User: A tryptophan, on a strand near the end of the chain, stands out at the site this nanobody covers on S-adenosylmethionine decarboxylase. What surrounds it, and how does the binder meet it?

Target sequence: MIYHKHLLVNAKVNNPINTEESGIEFLKNLVNQINMKIIKGPFASYVDAPGNRGLTAIVMIETSHIAFHIWDELDPALIQFDLYTCGQLDLDAVLKTFGSQFDIKEIDWVLFDRESGFVVEAQSS

Starting nanobody: QVQLVESGGGSVQAGGSLRLSCAASGSISSIRYLGWFRQAPGKEREGVAALDLDLGLKYYANSVKGRFTVSLDNAKNTVYLQMNSLKPEDTALYYCAASLGAVSRPRRPSYYDYWGQGTQVTVSA

The two are predicted to dock like this:
């Protein structure tokens, strides 16, 4: 069966990732925890531009992609995260990986079923 | 069977603080989510905060972020809602609720099976 799941997460954290190596390591760990397979990357780049400092990391997985951005000039820092997959998605495993990695002050998320538009399957609110 | 008993409500002036308690008894090891809800006169019951006991994640309504904090005392089987910087619009009957399973919307009342009787919070200008 082919799925069309899209998870978006917005989080504010006290301990952001700010090195390319750590961003890559986070994505490798996440892909393993959700039992998926990397096909390209991960890739990460730290943007050191005043007013827009932060890390971008992305990975291609067998069933699509994961990407995130962290703005570490904010206190707490802001994470924007997206995961698209055509396979099954273990939402609890993704959220557990976030909770293990970050000291989360605020978190919101929405899971879409995108097969026939944008249908909210689950959300934090 | 789960029983929930709220306490700690009362009257306070704007800017003040209150801490609500929700004591849980019965089959409490089966609880997955504990939520705080409120209902002002003439309004629909709304989710204020929720705690995912398996993942330790906490969710808050936008109107209370930064002011309210949910916490758990496992030794007392009691969840707390610390309410700081209270405003007149926080005036409502506050309820504790529990769900035994995963919920797709942790702050929606319809996903909770067990409810307390409620405790009144009144915030004067």
């Amino acid at each position: 069966m082919i799925y069309h799941k899209h998870l978006l997460v917005n989080a504010k954290v006290n301990n952001p990732i700010n090195t390319e190596e750590s961003g890559i390591e986070f994505l490798k760990n996440l892909v393993n925890q959700i039992n998926m397979k990397i096909i390209k990357g991960p890739f990460a780049s730290y943007v050191d531009a005043p007013g827009n400092r932060g890390l971008t990391a992305i990975v291609m997985i067998e069933t699509s992609h994961i990407a995130f951005h962290i703005w570490d000039e904010l206190d707490p820092a802001l994470i924007q995260f997206d995961l698209y997959t055509c396979g099954q998605l273990d939402l609890d495993a993704v959220l557990k990986t976030f909770g293990s990695q970050f000291d989360i002050k605020e978190i919101d998320w929405v899971l879409f079923d995108r097969e026939s538009g944008f249908v909210v399957e689950a959300q934090s609110s | 069977q789960v029983q929930l008993v709220e306490s700690g409500g009362g009257s306070v002036q704007a800017g003040g603080s209150l801490r609500l308690s929700c004591a849980a008894s019965g089959s409490i090891s089966s609880i997955r989510y504990l939520g705080w809800f409120r209902q002002a006169p003439g309004k629909e019951r709304e989710g204020v905060a929720a705690l995912d006991l398996d993942l330790g994640l906490k969710y808050y309504a936008n109107s209370v972020k930064g002011r309210f904090t949910v916490s758990l005392d496992n030794a007392k089987n009691t969840v707390y809602l610390q309410m700081n910087s209270l405003k007149p619009e926080d005036t409502a009957l506050y309820y504790c609720a529990a769900s035994l399973g995963a919920v797709s919307r942790p702050r929606r009342p319809s996903y909770y099976d067990y409810w307390g009787q409620g405790t009144q919070v009144t915030v004067s200008a």

Reply: Nothing here has been made or assayed, so every structure and every effect on binding is a prediction. Numbering runs sequentially along each chain, without an antibody scheme.

The tryptophan is the target's Trp109. The binder's Tyr59, in CDR2, hydrogen bonds to it and also rests against Ile107 and Ser124. Nearby, the framework residue Lys65 touches the target's Glu106 and forms a salt bridge with Asp108. On a target helix, Asp92 pairs with the binder's Arg32, while Leu95 meets the binder's Leu55 and Leu57. CDR3 positions 104 to 107 run along the target's final stretch, Ala122 to Ser125.

User: The first round changes the binder's Ser104 to Lys. Does that variant hold on to the target more tightly?

Reply: Seemingly not; its predicted grip stays similar. Like serine, lysine touches the target's Ala122 and makes a backbone-to-backbone hydrogen bond with Gln123, which needs no particular side chain. The added charge finds no partner, and the binder's Tyr59 loses its close fit against Trp109. The starting design stays.

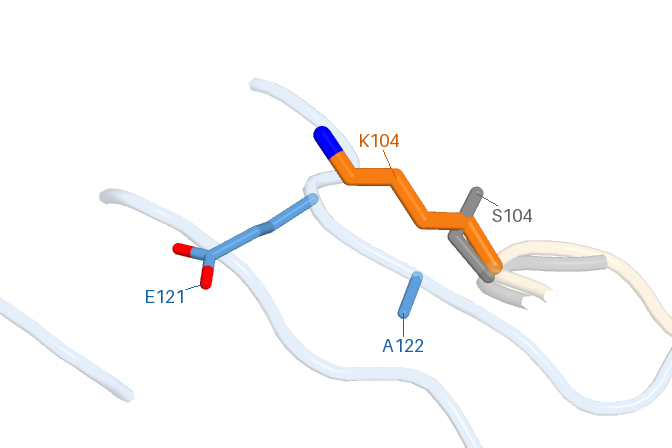
Ser104 to Lys beside the target's Glu121 and Ala122, with the old side chain gray, the new one orange and target residues blue. These views use one predicted model apiece and draw its polar contacts as dashes; the discussion ignores those that don't recur across predictions.

User: Should I expect Ser104 to Phe to boost binding?

Reply: No, expect a decline. The Ala122 contact and the backbone bond to Gln123 persist, and the ring gains nothing new. The contacts don't explain the drop, though a large hydrophobic group left without a partner may be a liability. Serine remains.

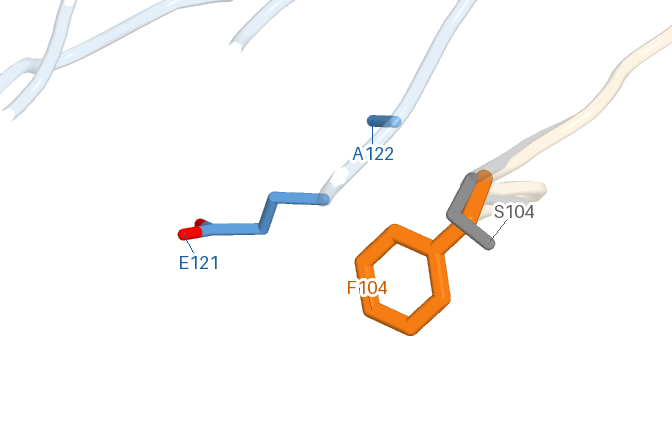
Ser104 to Phe beside the target's Glu121 and Ala122.

User: Tighter or looser binding after Leu55 to Ile, Ala102 to Pro and Arg105 to Phe together?

Reply: Tighter, by prediction. In CDR2, Ile55 keeps leucine's contacts with the target's Asp92 and Leu95 and adds Lys96. Position 102, in CDR3, has no lasting contact as either residue, although proline could stiffen the loop. Arg105 meets only Gln123, whereas Phe105 lies along Val120, Glu121, Ala122 and Gln123, as a flat ring can on the face of a strand. This round can't divide the credit, and all three substitutions enter the best design so far.

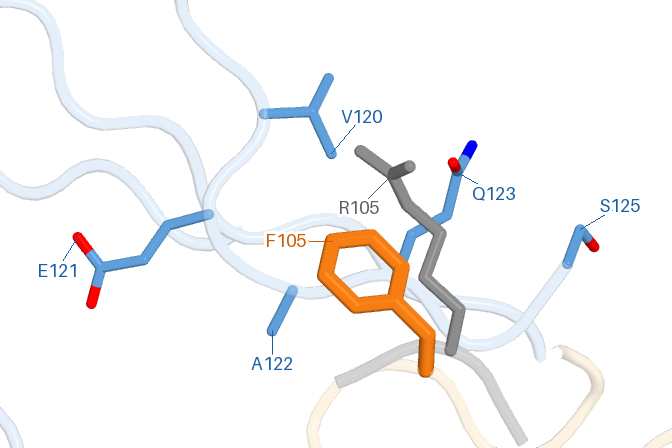
Arg105 to Phe, with the target's Val120 through Gln123 and Ser125.

User: Tell me whether Phe105 to Leu tends to improve or spoil binding.

Reply: It is predicted to spoil it badly. Phenylalanine covers the strand from Val120 to Gln123, but with leucine the nanobody has no dependable placement on the target, so there are no new contacts to read. Hydrophobicity alone appears insufficient, and the ring's breadth may be what counts. Phe105 stays.

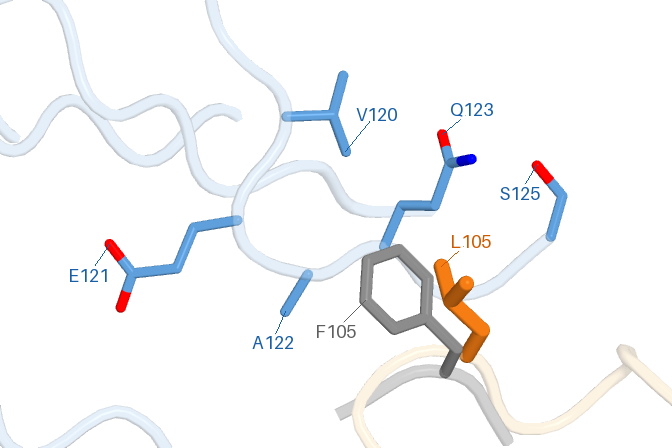
Phe105 to Leu, with the target's Val120 through Gln123 and Ser125.

User: Rate Arg107 to Phe, in CDR3, as positive, negative or null for affinity.

Reply: Strongly negative, most likely. In the best design so far, Arg107 hydrogen bonds to the backbone of the target's Ser124 and leans on Ser125. A phenylalanine side chain cannot donate that bond, which may be why the modelled complex becomes uncertain. Arginine is retained.

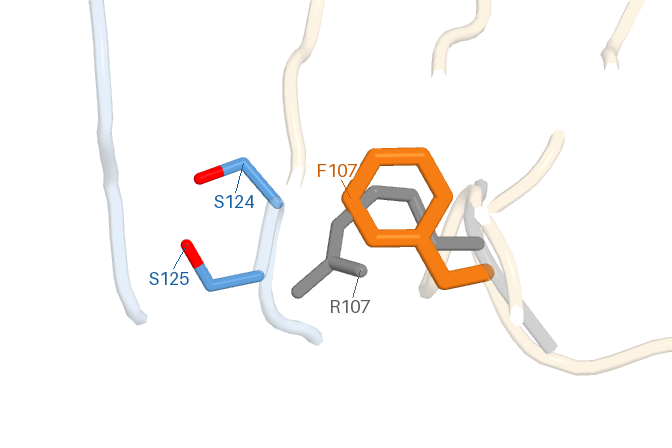
Arg107 to Phe, laid onto the earlier design's pose beside the target's Ser124 and Ser125.

User: In what direction, if any, would Tyr33 to Leu, Ser104 to Pro and Phe105 to Arg together move binding?

Reply: Downward, in the prediction. Position 33, in CDR1, has no steady hold on the target either way. Pro104 keeps the Ala122 contact and the backbone bond to Gln123, presumably through its carbonyl, since proline has no amide hydrogen. Arg105 reaches only Gln123, giving up Val120, Glu121 and Ala122.

Elsewhere, the binder's Lys65 gains a contact with Glu106, and its Asp52 no longer sits near the like-charged target Asp92, but these apparent benefits fall short. Losing the ring is a plausible cause, though the substitutions aren't separated here. None is kept.

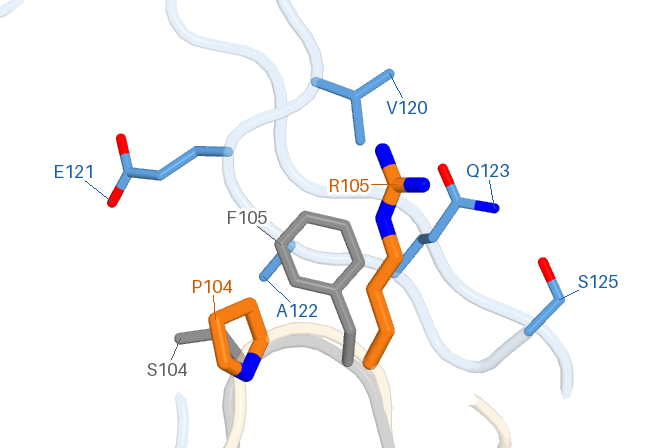
Ser104 to Pro and Phe105 to Arg, with the target's Val120 through Gln123 and Ser125.

User: Does the Tyr59 to Trp variant grip the target more tightly?

Reply: Seemingly not; its predicted grip loosens sharply. Tyrosine fits among the target's Ile107, Trp109 and Ser124 and hydrogen bonds to Trp109. Tryptophan is bulkier and lacks the hydroxyl, and no reliable bound arrangement emerges with it. I infer that this spot needs tyrosine's size, its bonding geometry or both, and Tyr59 stays.

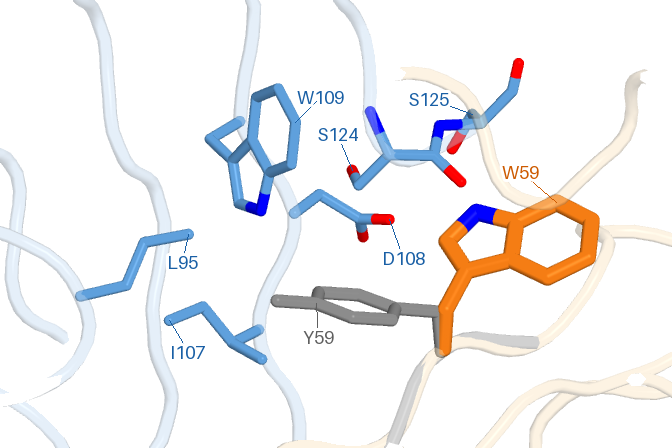
Tyr59 to Trp, laid onto the earlier design's pose near the target's Leu95, Ile107, Trp109 and Ser124.

User: Should I expect a boost from Arg107 to Leu?

Reply: No, expect a steep decline. Like phenylalanine, leucine cannot replace arginine's hydrogen bond to the Ser124 backbone, and again the binder's position is left unresolved. With the loop as it stands, that polar link may help hold CDR3 in place. The substitution is dropped.

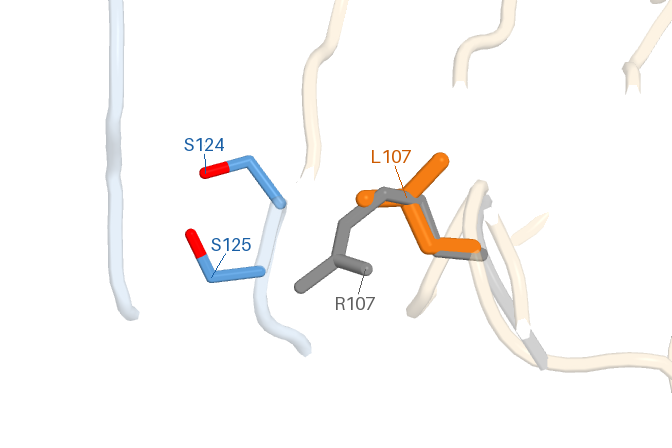
Arg107 to Leu, laid onto the earlier design's pose beside the target's Ser124 and Ser125.

User: Is binding tighter or looser after Ile55 to Glu?

Reply: Much looser, the prediction says. Isoleucine sits against Asp92, Leu95 and Lys96 on the target's helix, while the glutamate variant settles into no convincing complex. Although Lys96 offers a positive charge, a carboxylate here would also lie beside the negative Asp92 and the nonpolar Leu95, which probably outweighs it. Ile55 remains.

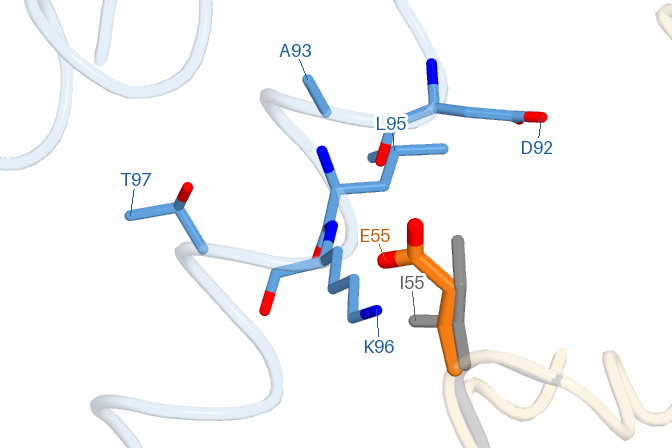
Ile55 to Glu, laid onto the earlier design's pose near the target's Asp92, Leu95 and Lys96.

User: Does Phe105 to Met tend to improve binding or spoil it?

Reply: It tends to spoil it, as modelled. Methionine keeps the target's Ala122 and Gln123 but lets go of Val120 and Glu121. Its flexibility may let it adapt better than leucine, yet neither matches the ring. These single substitutions support a real role for Phe105, which stays.

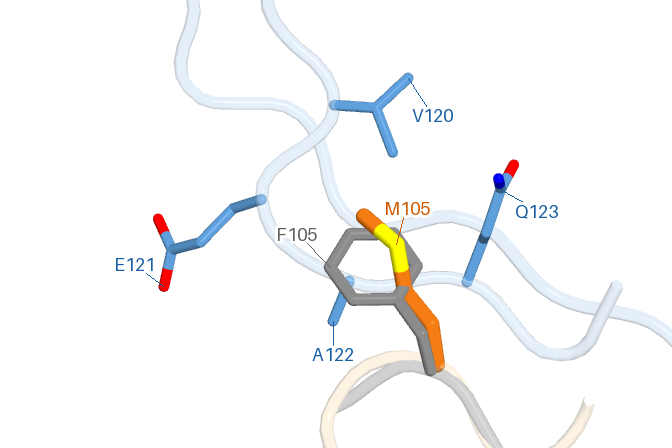
Phe105 to Met, with the target's Val120 through Gln123.

User: How does Arg32 to Ser rate for affinity: positive, negative or null?

Reply: Negative, most likely. From CDR1, arginine forms a salt bridge with the target's Asp92. Serine is short and uncharged and makes no sustained target contact, so the lost charge pair is the natural explanation. Arg32 is kept.

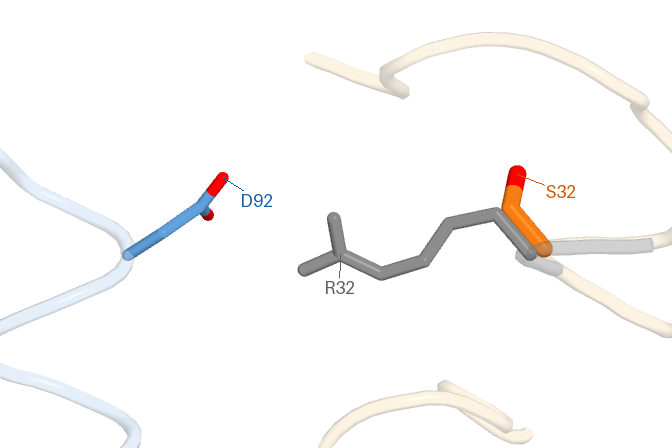
Arg32 to Ser, with the target's Asp92.

User: Which way, if any, would Leu57 to Phe, Pro102 to Val and Phe105 to Pro together move binding?

Reply: Far downward, by prediction. Beforehand, Leu57 nestles against the target's Leu95 and Ile107, Pro102 has no steady contact, and Phe105 covers the strand. Afterward, the complex is too uncertain to interpret. Removing Phe105 could be enough, given the earlier rounds, so the other two substitutions can't be judged individually. All three are set aside.

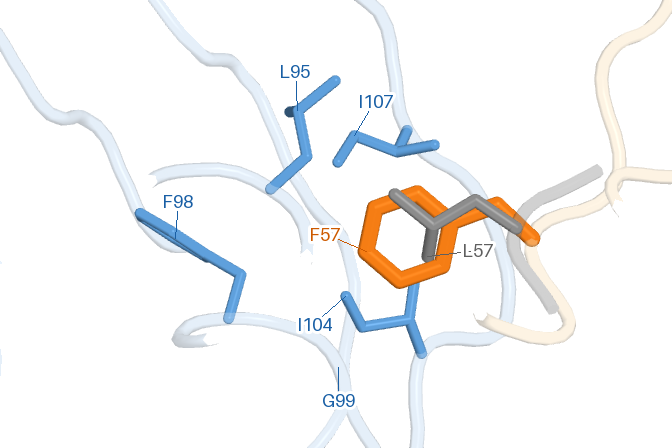
Leu57 to Phe, with the target's Leu95, Phe98, Gly99, Ile104 and Ile107.

User: Does the Pro106 to Ile variant hold the target more tightly?

Reply: Seemingly yes; its predicted grip strengthens. In CDR3, proline touches only the target's Ser124. Isoleucine keeps that contact, reaches Trp109 and adds a backbone-to-backbone hydrogen bond with Gln123. Replacing proline frees an amide hydrogen, and isoleucine favors an extended backbone, so the loop probably pairs better with the target strand while offering the tryptophan a nonpolar neighbor. This becomes the best design so far.

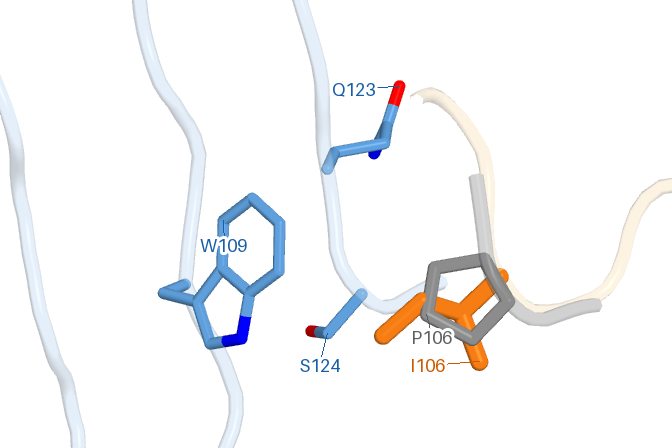
Pro106 to Ile, with the target's Trp109, Gln123 and Ser124.

User: With Ile106 in place, should I expect Arg107 to Leu to boost binding?

Reply: Yes, a boost is likely, although the same substitution fares very badly beside Pro106. In the Ile106 design, Arg107 no longer bonds to the Ser124 backbone and simply rests on Ser125, as leucine does too. Ile106 may now anchor the loop, making arginine dispensable. The contacts don't show why leucine is actually preferred. It joins the best design so far.

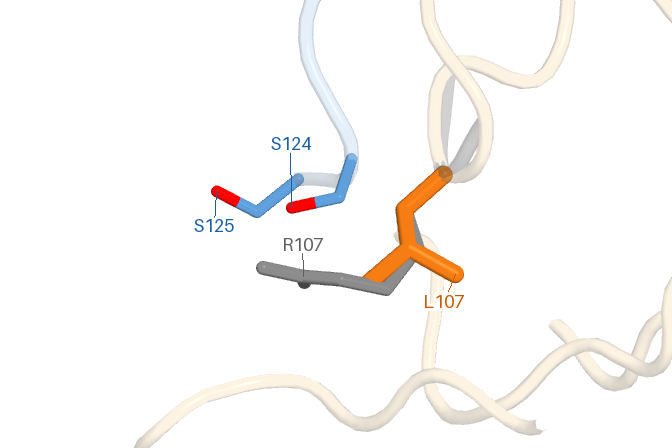
Arg107 to Leu, with the target's Ser124 and Ser125.

User: Tighter or looser after Leu53 to Ile?

Reply: Neither, really, in the prediction. This CDR2 position makes no consistent target contact with either residue, and the two are alike in size and chemistry. Leu53 stays.

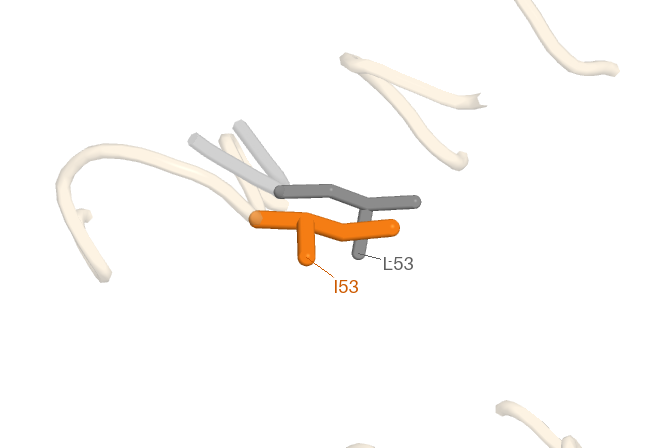
Leu53 to Ile, with no target residue close enough to be drawn.

User: Which design comes out best overall?

Reply: The one carrying Leu55 to Ile, Ala102 to Pro, Arg105 to Phe, Pro106 to Ile and Arg107 to Leu. It is predicted to bind far better than the starting nanobody, and its interface is modelled with confidence.

Final nanobody: QVQLVESGGGSVQAGGSLRLSCAASGSISSIRYLGWFRQAPGKEREGVAALDLDIGLKYYANSVKGRFTVSLDNAKNTVYLQMNSLKPEDTALYYCAASLGPVSFILRPSYYDYWGQGTQVTVSA

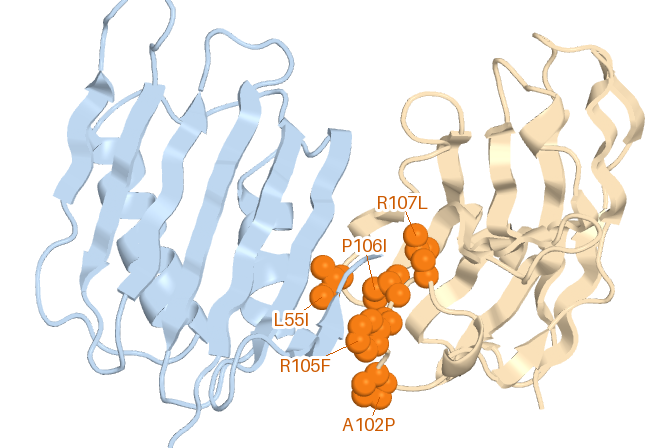
The whole final complex, with the target pale blue, the binder pale orange and the side chains that differ from the start as orange spheres.

User: So what does this target want from a binder?

Reply: The predictions favor a CDR3 that pairs its backbone with the target's Gln123 from positions 104 and 106. They favor a broad aromatic ring at 105 along Val120 to Gln123, and isoleucine at 106 against Trp109. Serine suffices at 104. Leucine is preferred at 107 once Ile106 is present, whereas beside Pro106 arginine does far better.

Outside CDR3, they favor tyrosine at 59 for the target's Trp109, a nonpolar side chain at 55 against the helix, and arginine at 32 opposite Asp92. Leu57 against Leu95 and the salt bridge from Lys65 to Asp108 complete the interface, though neither is changed on its own.

They argue against phenylalanine at 104, tryptophan at 59, glutamate at 55, giving up the charge at 32 or the ring at 105, and judging position 107 without regard to its neighbor.